The nanobody covered a patch of helices and neighboring loops on muconolactone Delta-isomerase from Acinetobacter baylyi, a surface where tyrosines, prolines and aliphatic side chains lay among polar ones. Nothing was measured at the bench: all structures and outcomes were computed.

Target sequence: MLFQVRMDVHLPVSMPTDQANQIKSVEKAYSQELQRQGKWRHIWRITGQYSNISIFDVESNEELHTILQGLPLYPYMKIEVMALNRHPSSVRDDDS

Starting nanobody: EVQLVESGGGVVQPGGSLRLSCAASGFTVSTSSMYWYRQAAGIERELIASIMRFGMTIYVDSVKGRFTISRDNSENTMYLQMNSLRAEDTGLYYCARFVQGSSRLSLNYLYWGQGTLVTVSS

Predicted structure:
Amino acid sequence: MLFQVRMDVHLPVSMPTDQANQIKSVEKAYSQELQRQGKWRHIWRITGQYSNISIFDVESNEELHTILQGLPLYPYMKIEVMALNRHPSSVRDDDS
Amino acid sequence: EVQLVESGGGVVQPGGSLRLSCAASGFTVSTSSMYWYRQAAGIERELIASIMRFGMTIYVDSVKGRFTISRDNSENTMYLQMNSLRAEDTGLYYCARFVQGSSRLSLNYLYWGQGTLVTVSS
């Protein structure tokens, strides 16, 4: 099942830099592993913002929810989810 | 009171094996996201392995295939099995627990154990 997810990240100003870097390294490793598994199909930087547009390919909305809650920065994120279907005009195999 | 106590460090020859333990109290290991970090002399702590609260395991490339992270609910303990050890694996090994703040205004942080020393030398 395909989902578009927008994540806008707003870290607390009071978070120490070393602590933030340690948590970011965990989040990066987590995202990269899910990408290698094919579950996190795409991730793009929204230009000029600490935000991304991502495409997930997961088995259910429950699996997506578990993945998103696994992000160490989840409490600092505004998350928007849009369920996707293949468009009948699509020609690309990876649009499914 | 939350505590993390690492053990199992020691001196081992290259190619040898060690198993590190992180005994936890004050929370449940099996439902927590937990991590192993290591720190070589003069270098920042580096993440080496993760076990997510939902069971997914993650390794950095330098240890993948050699190290295995696991946990045991009956002992409330996380483990790191280290095989094919190399001199570059020498350092202090820390376990860490992710602590989520109670509100959006509260800080998330890593709670650290005291560390256990691993020395790989011929």

Residues are numbered sequentially along each chain, not by an antibody scheme. Every substitution was in the binder, and each mutant was compared with the parent, the best design up to that point.

## Mutant 1

Asn108→Trp/Leu110→Gln changed CDR3. Asn108 had hydrogen-bonded to target Gln19, Pro72 and Tyr76, while Leu110 had grazed Gln22. Predicted affinity fell sharply. No reliable pose emerged; tryptophan may have been too bulky for the asparagine's site, although the two substitutions were not tested separately.

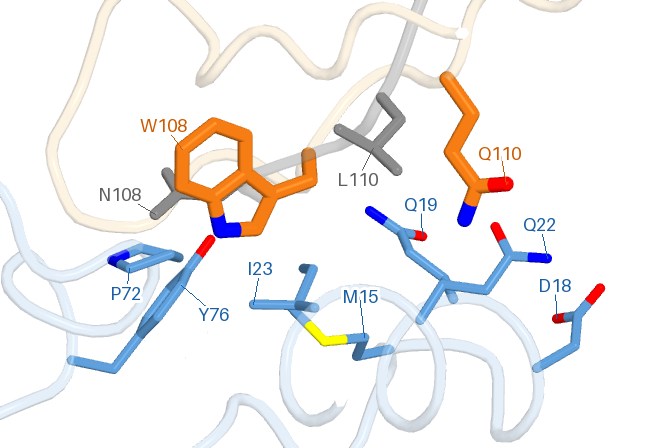
Asn108→Trp/Leu110→Gln near target Gln19, Gln22, Pro72 and Tyr76, with old side chains gray, new ones orange and target residues blue. Only one of the repeated predictions is pictured each time, with dashes for its possible hydrogen bonds; the description keeps to bonds found in a majority of the models.

## Mutant 2

Phe54→Val/Leu107→Ser replaced a CDR2 ring lying against target Tyr30 and Thr66 and a CDR3 leucine resting on Pro12 and Met15. This mutant scored far below the parent. Its placement was uncertain, plausibly because two separate nonpolar contacts had been cut back at once.

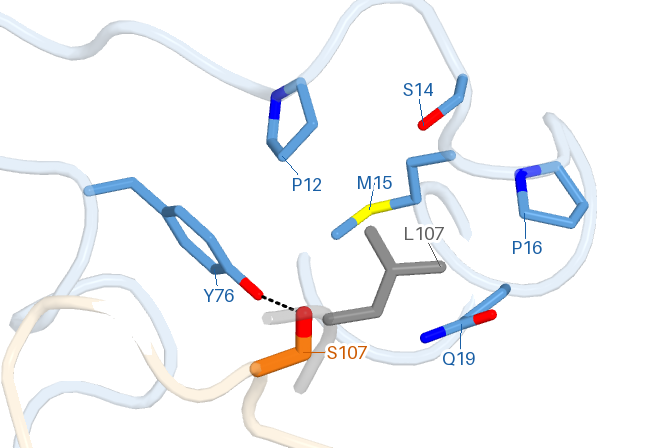
Leu107→Ser beside target Pro12, Ser14 and Met15.

## Mutant 3

In Met52→Phe/Leu107→Val, the outgoing CDR2 methionine had touched target Tyr30, and the leucine Pro12 and Met15. The mutant was predicted to bind more weakly and had no dependable pose. Both replacements were hydrophobic, suggesting that reach or shape also mattered at one or both positions.

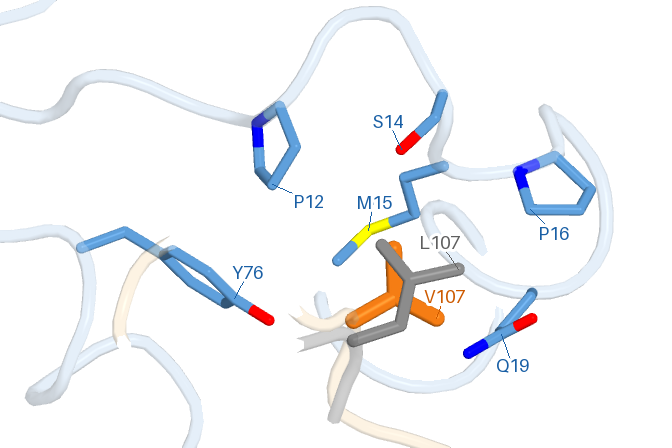
Leu107→Val with target Pro12, Met15 and Pro16.

## Mutant 4

Met56→Ala/Phe98→Leu/Leu107→Glu altered three contacts: Met56 in CDR2 had spanned target Tyr30, Glu33 and Leu34, Phe98 in CDR3 had met Pro72, and Leu107 had covered Pro12 and Met15. The combination was computed to be strongly unfavorable. No trustworthy complex resulted. Alanine's short reach and a charge facing nonpolar residues were likely costs.

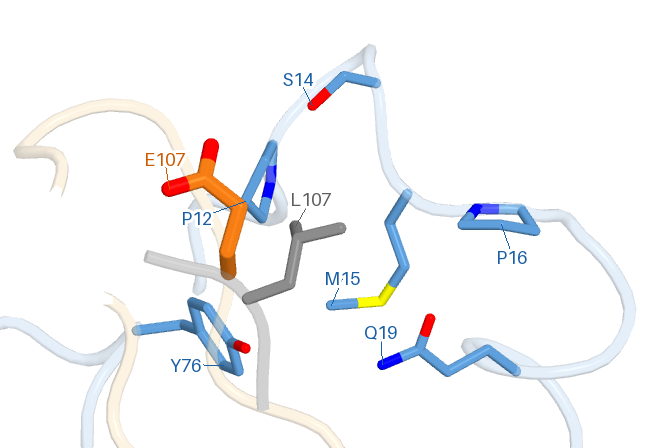
Leu107→Glu near target Pro12, Met15 and Tyr76.

## Mutant 5

Ser33→Gly/Met56→Leu/Phe98→Leu changed a CDR1 serine with no consistent contact, the methionine on target Tyr30, Glu33 and Leu34, and the phenylalanine on Pro72. Predicted affinity was essentially unchanged, and the parent was retained. Leu56 still touched target Tyr30 and Leu34, and Leu98 reached Ile23 as well as Pro72. Leucine thus seemed an adequate nonpolar substitute at both positions.

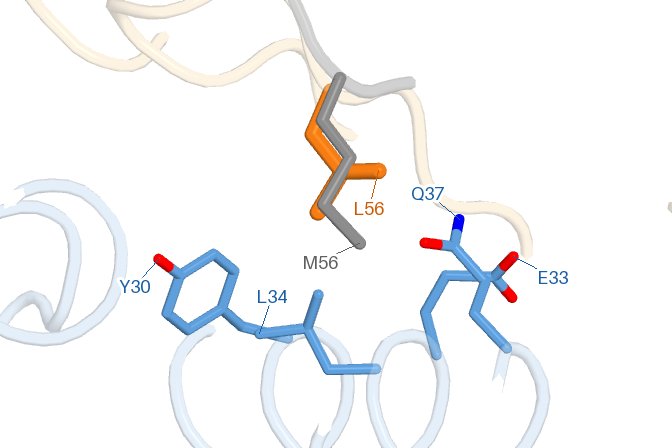
Met56→Leu among target Tyr30, Glu33, Leu34 and Gln37.

## Mutant 6

Leu107→Ser/Tyr109→Arg exchanged the CDR3 leucine on target Pro12 and Met15 and the tyrosine against Gln19. The result was expected to be a much weaker binder. It could not be placed with confidence; a small hydroxyl and a flexible cation probably made poor replacements for two broad packing surfaces.

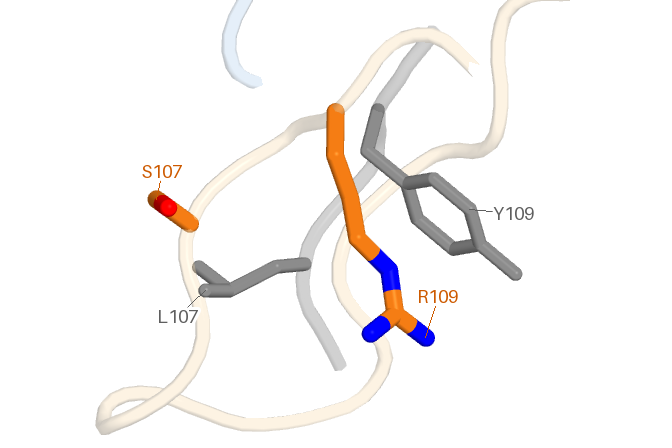
Leu107→Ser/Tyr109→Arg, with the parent superimposed on the mutant's pose.

## Mutant 7

Phe98→Leu/Gln100→Arg/Leu105→Pro lay wholly in CDR3. Phe98 had contacted target Pro72 and Gln100 Pro75, while Leu105 had no regular partner. The mutant was predicted to bind more tightly and became the parent.

Leu98 touched target Ile23 and Pro72, Arg100 only brushed Pro75 and Tyr76, and Pro105 skimmed Ser14. These contacts explained little, since Leu98 had made the same ones in the neutral mutant 5. Proline may have helped by restricting the loop's flexibility.

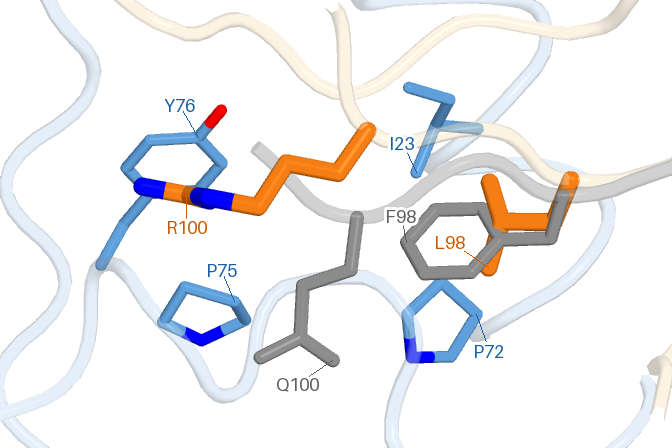
Phe98→Leu/Gln100→Arg with target Ile23, Pro72, Pro75 and Tyr76.

## Mutant 8

Before Met52→Trp/Ile58→Arg/Leu110→Ile, Met52 had rested on target Tyr30, Ile58 in CDR2 on Ala29, Tyr30 and Glu33, and Leu110 on Gln22. Predicted affinity dropped steeply.

All three new residues found target partners: Trp52 met Ala29 and Tyr30, Arg58 touched Ala29 and hydrogen-bonded to Gln32, and Ile110 reached Gln19, Gln22 and Ile23. However, the binder shifted, taking its Phe54 off Thr66 and its Leu107 off Pro12 and Met15. Extra bulk in CDR2 may have won local contacts at the expense of more valuable ones.

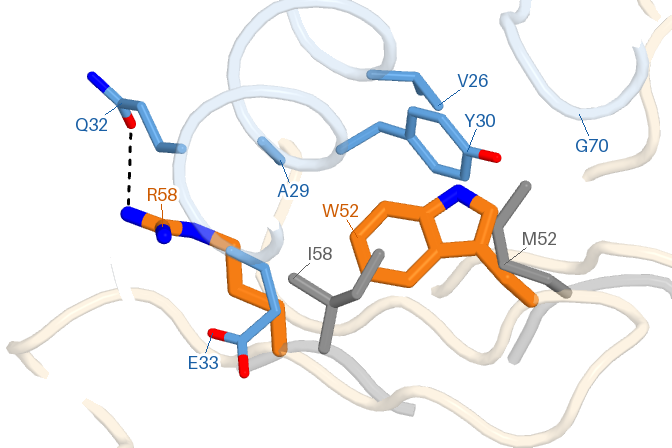
Met52→Trp/Ile58→Arg near target Ala29, Tyr30, Gln32 and Glu33.

## Mutant 9

Gly101→Pro/Asn108→Val replaced a CDR3 glycine without a lasting contact and the asparagine that hydrogen-bonded to target Pro72 and Tyr76. The pair scored above the parent and was carried forward.

Val108 packed against target Pro75 and Tyr76, and its backbone bonded to Gln19 and Tyr76. Pro101 had no steady partner, but neighboring Arg100 gained hydrogen bonds to the target backbone at Gln69 and Leu71. A compact nonpolar valine probably suited the proline and tyrosine rings, and Pro101 may have stiffened the loop; neither effect was isolated.

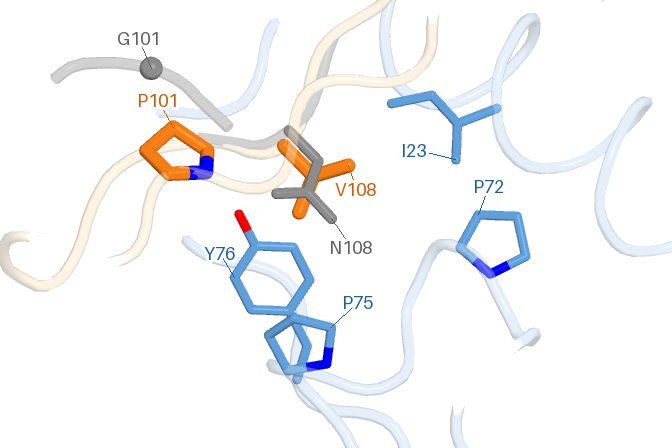
Gly101→Pro/Asn108→Val beside target Ile23, Pro72, Pro75 and Tyr76.

## Mutant 10

Tyr35→Val/Arg100→Ser/Val108→Tyr involved the CDR1 tyrosine on target Val26, the arginine bonded to Gln69 and Leu71, and the valine on Pro75 and Tyr76. Together they were computed to be unfavorable.

Val35 still reached target Val26, but Ser100 held no contact, and Tyr108 lay against Pro16 and Gln19 without the valine's backbone bonds. Serine was probably too short and, as in mutant 1, position 108 seemed ill suited to a large ring.

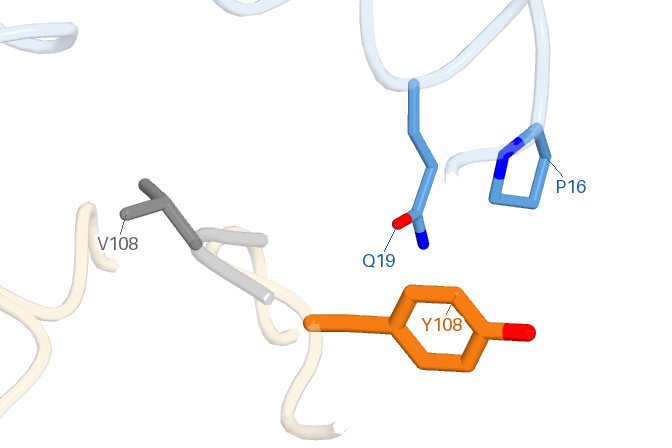
Val108→Tyr with target Pro16 and Gln19, the parent overlaid on the mutant's pose.

## Mutant 11

Phe54→Asn/Ile58→Glu/Leu110→Arg changed the ring on target Tyr30 and Thr66, the isoleucine on Ala29, Tyr30 and Glu33, and the leucine on Gln22 and Ile23. The mutant was predicted to bind far more weakly, and no convincing pose was found. Burying polar groups is costly, and Glu58 may also have been repelled by target Glu33.

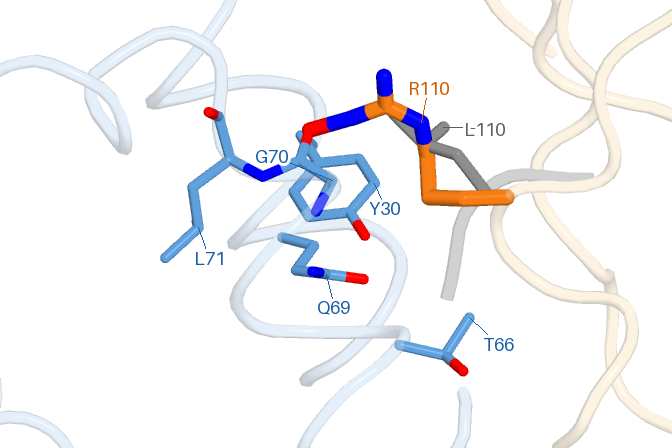
Leu110→Arg with target Tyr30, Thr66 and Gln69, the parent overlaid on the mutant's pose.

## Mutant 12

Arg100→Gln/Ser106→Glu restored the starting residue at 100, where arginine had bonded to target Gln69 and Leu71, and replaced a CDR3 serine that grazed Tyr76. Predicted affinity rose, making this the parent.

Gln100 hydrogen-bonded to the target backbone at Leu71 and Pro72 and lay against Pro75, while the backbone of Glu106 bonded to Tyr76. An amide may have fitted this target loop well in the remodelled CDR3, though arginine had also belonged to a favorable mutant. The contacts showed no role for the glutamate's charge.

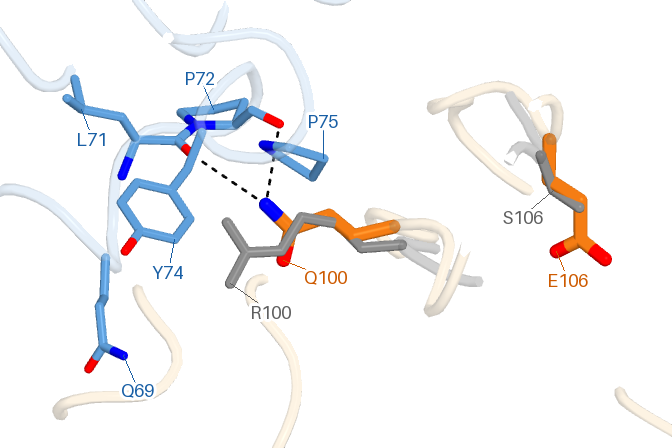
Arg100→Gln/Ser106→Glu with target Gln69, Leu71, Pro72 and Pro75.

## Mutant 13

Phe54→Ser/Leu107→Arg replaced the ring on target Thr66 and the leucine on Pro12 and Met15. It scored below the parent. Ser54 made no persistent contact, and Arg107 hydrogen-bonded to target Ser14 instead of covering the nonpolar pair. That polar bond apparently could not repay the lost packing and the backbone bonds lost at binder Glu106 and Val108.

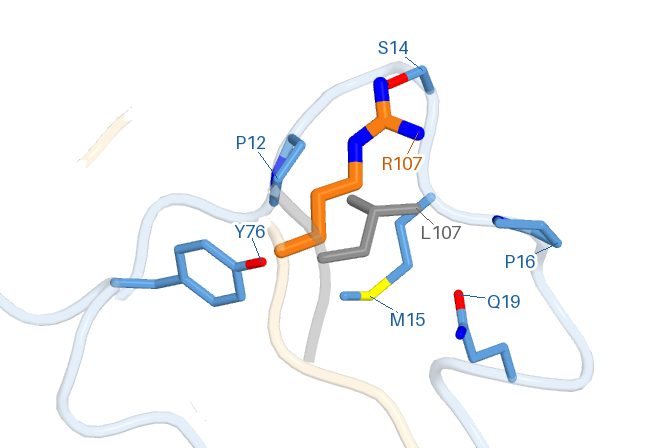
Leu107→Arg near target Pro12, Ser14 and Met15.

## Mutant 14

Met56→Ala/Leu107→Glu changed the methionine across target Tyr30, Glu33 and Leu34 and the leucine over Pro12 and Met15. This mutant was expected to be a far weaker binder. Ala56 had no stable contact, and Glu107 merely brushed target Tyr76. Losing both hydrophobic patches was the likely cause, consistent with mutant 4.

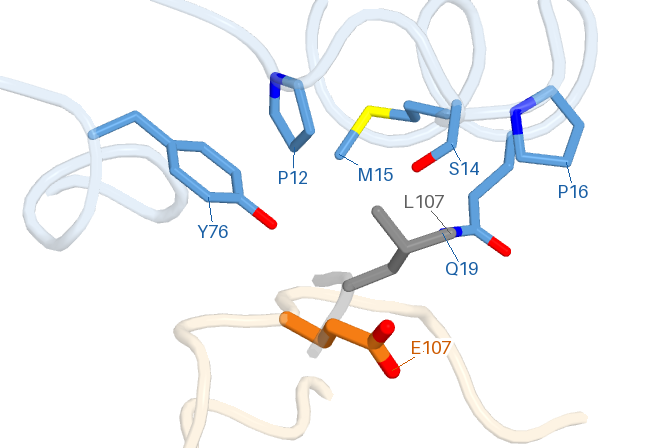
Leu107→Glu beside target Pro12, Met15, Gln19 and Tyr76.

## The best design

Mutant 12 was the best overall and was predicted to bind far more tightly than the starting nanobody. It differed from the start by Phe98→Leu/Gly101→Pro/Leu105→Pro/Ser106→Glu/Asn108→Val, all in CDR3.

Final sequence: EVQLVESGGGVVQPGGSLRLSCAASGFTVSTSSMYWYRQAAGIERELIASIMRFGMTIYVDSVKGRFTISRDNSENTMYLQMNSLRAEDTGLYYCARLVQPSSRPELVYLYWGQGTLVTVSS

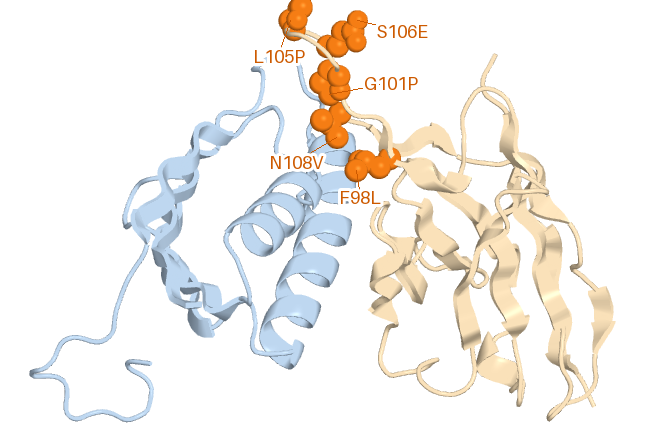
The final complex, with the target pale blue, the binder pale orange and side chains that differ from the start as orange spheres.

## What the predictions favored

Along the target helices, the predictions favored a hydrophobic CDR2: binder Met52, Met56 and Ile58 around target Tyr30, and Phe54 on Thr66. Leucine appeared acceptable at 56. Binder Tyr35 and Leu47 covered target Val26.

In CDR3, they favored leucine at 107 over target Pro12 and Met15. Every mutant replacing it scored below its parent, although each carried another substitution. The preferred loop also had a compact valine at 108 against target Ile23, Pro75 and Tyr76, a hydrogen-bond donor at 100 long enough to reach the target backbone near Leu71, and prolines at 101 and 105. Binder Leu98, Tyr109 and Leu110 added packing on target Pro72, Gln19 and Ile23, respectively.

As far as combined substitutions could show, the predictions argued against small or charged residues at the hydrophobic contacts, large rings at 108, and added bulk at 52 or 58.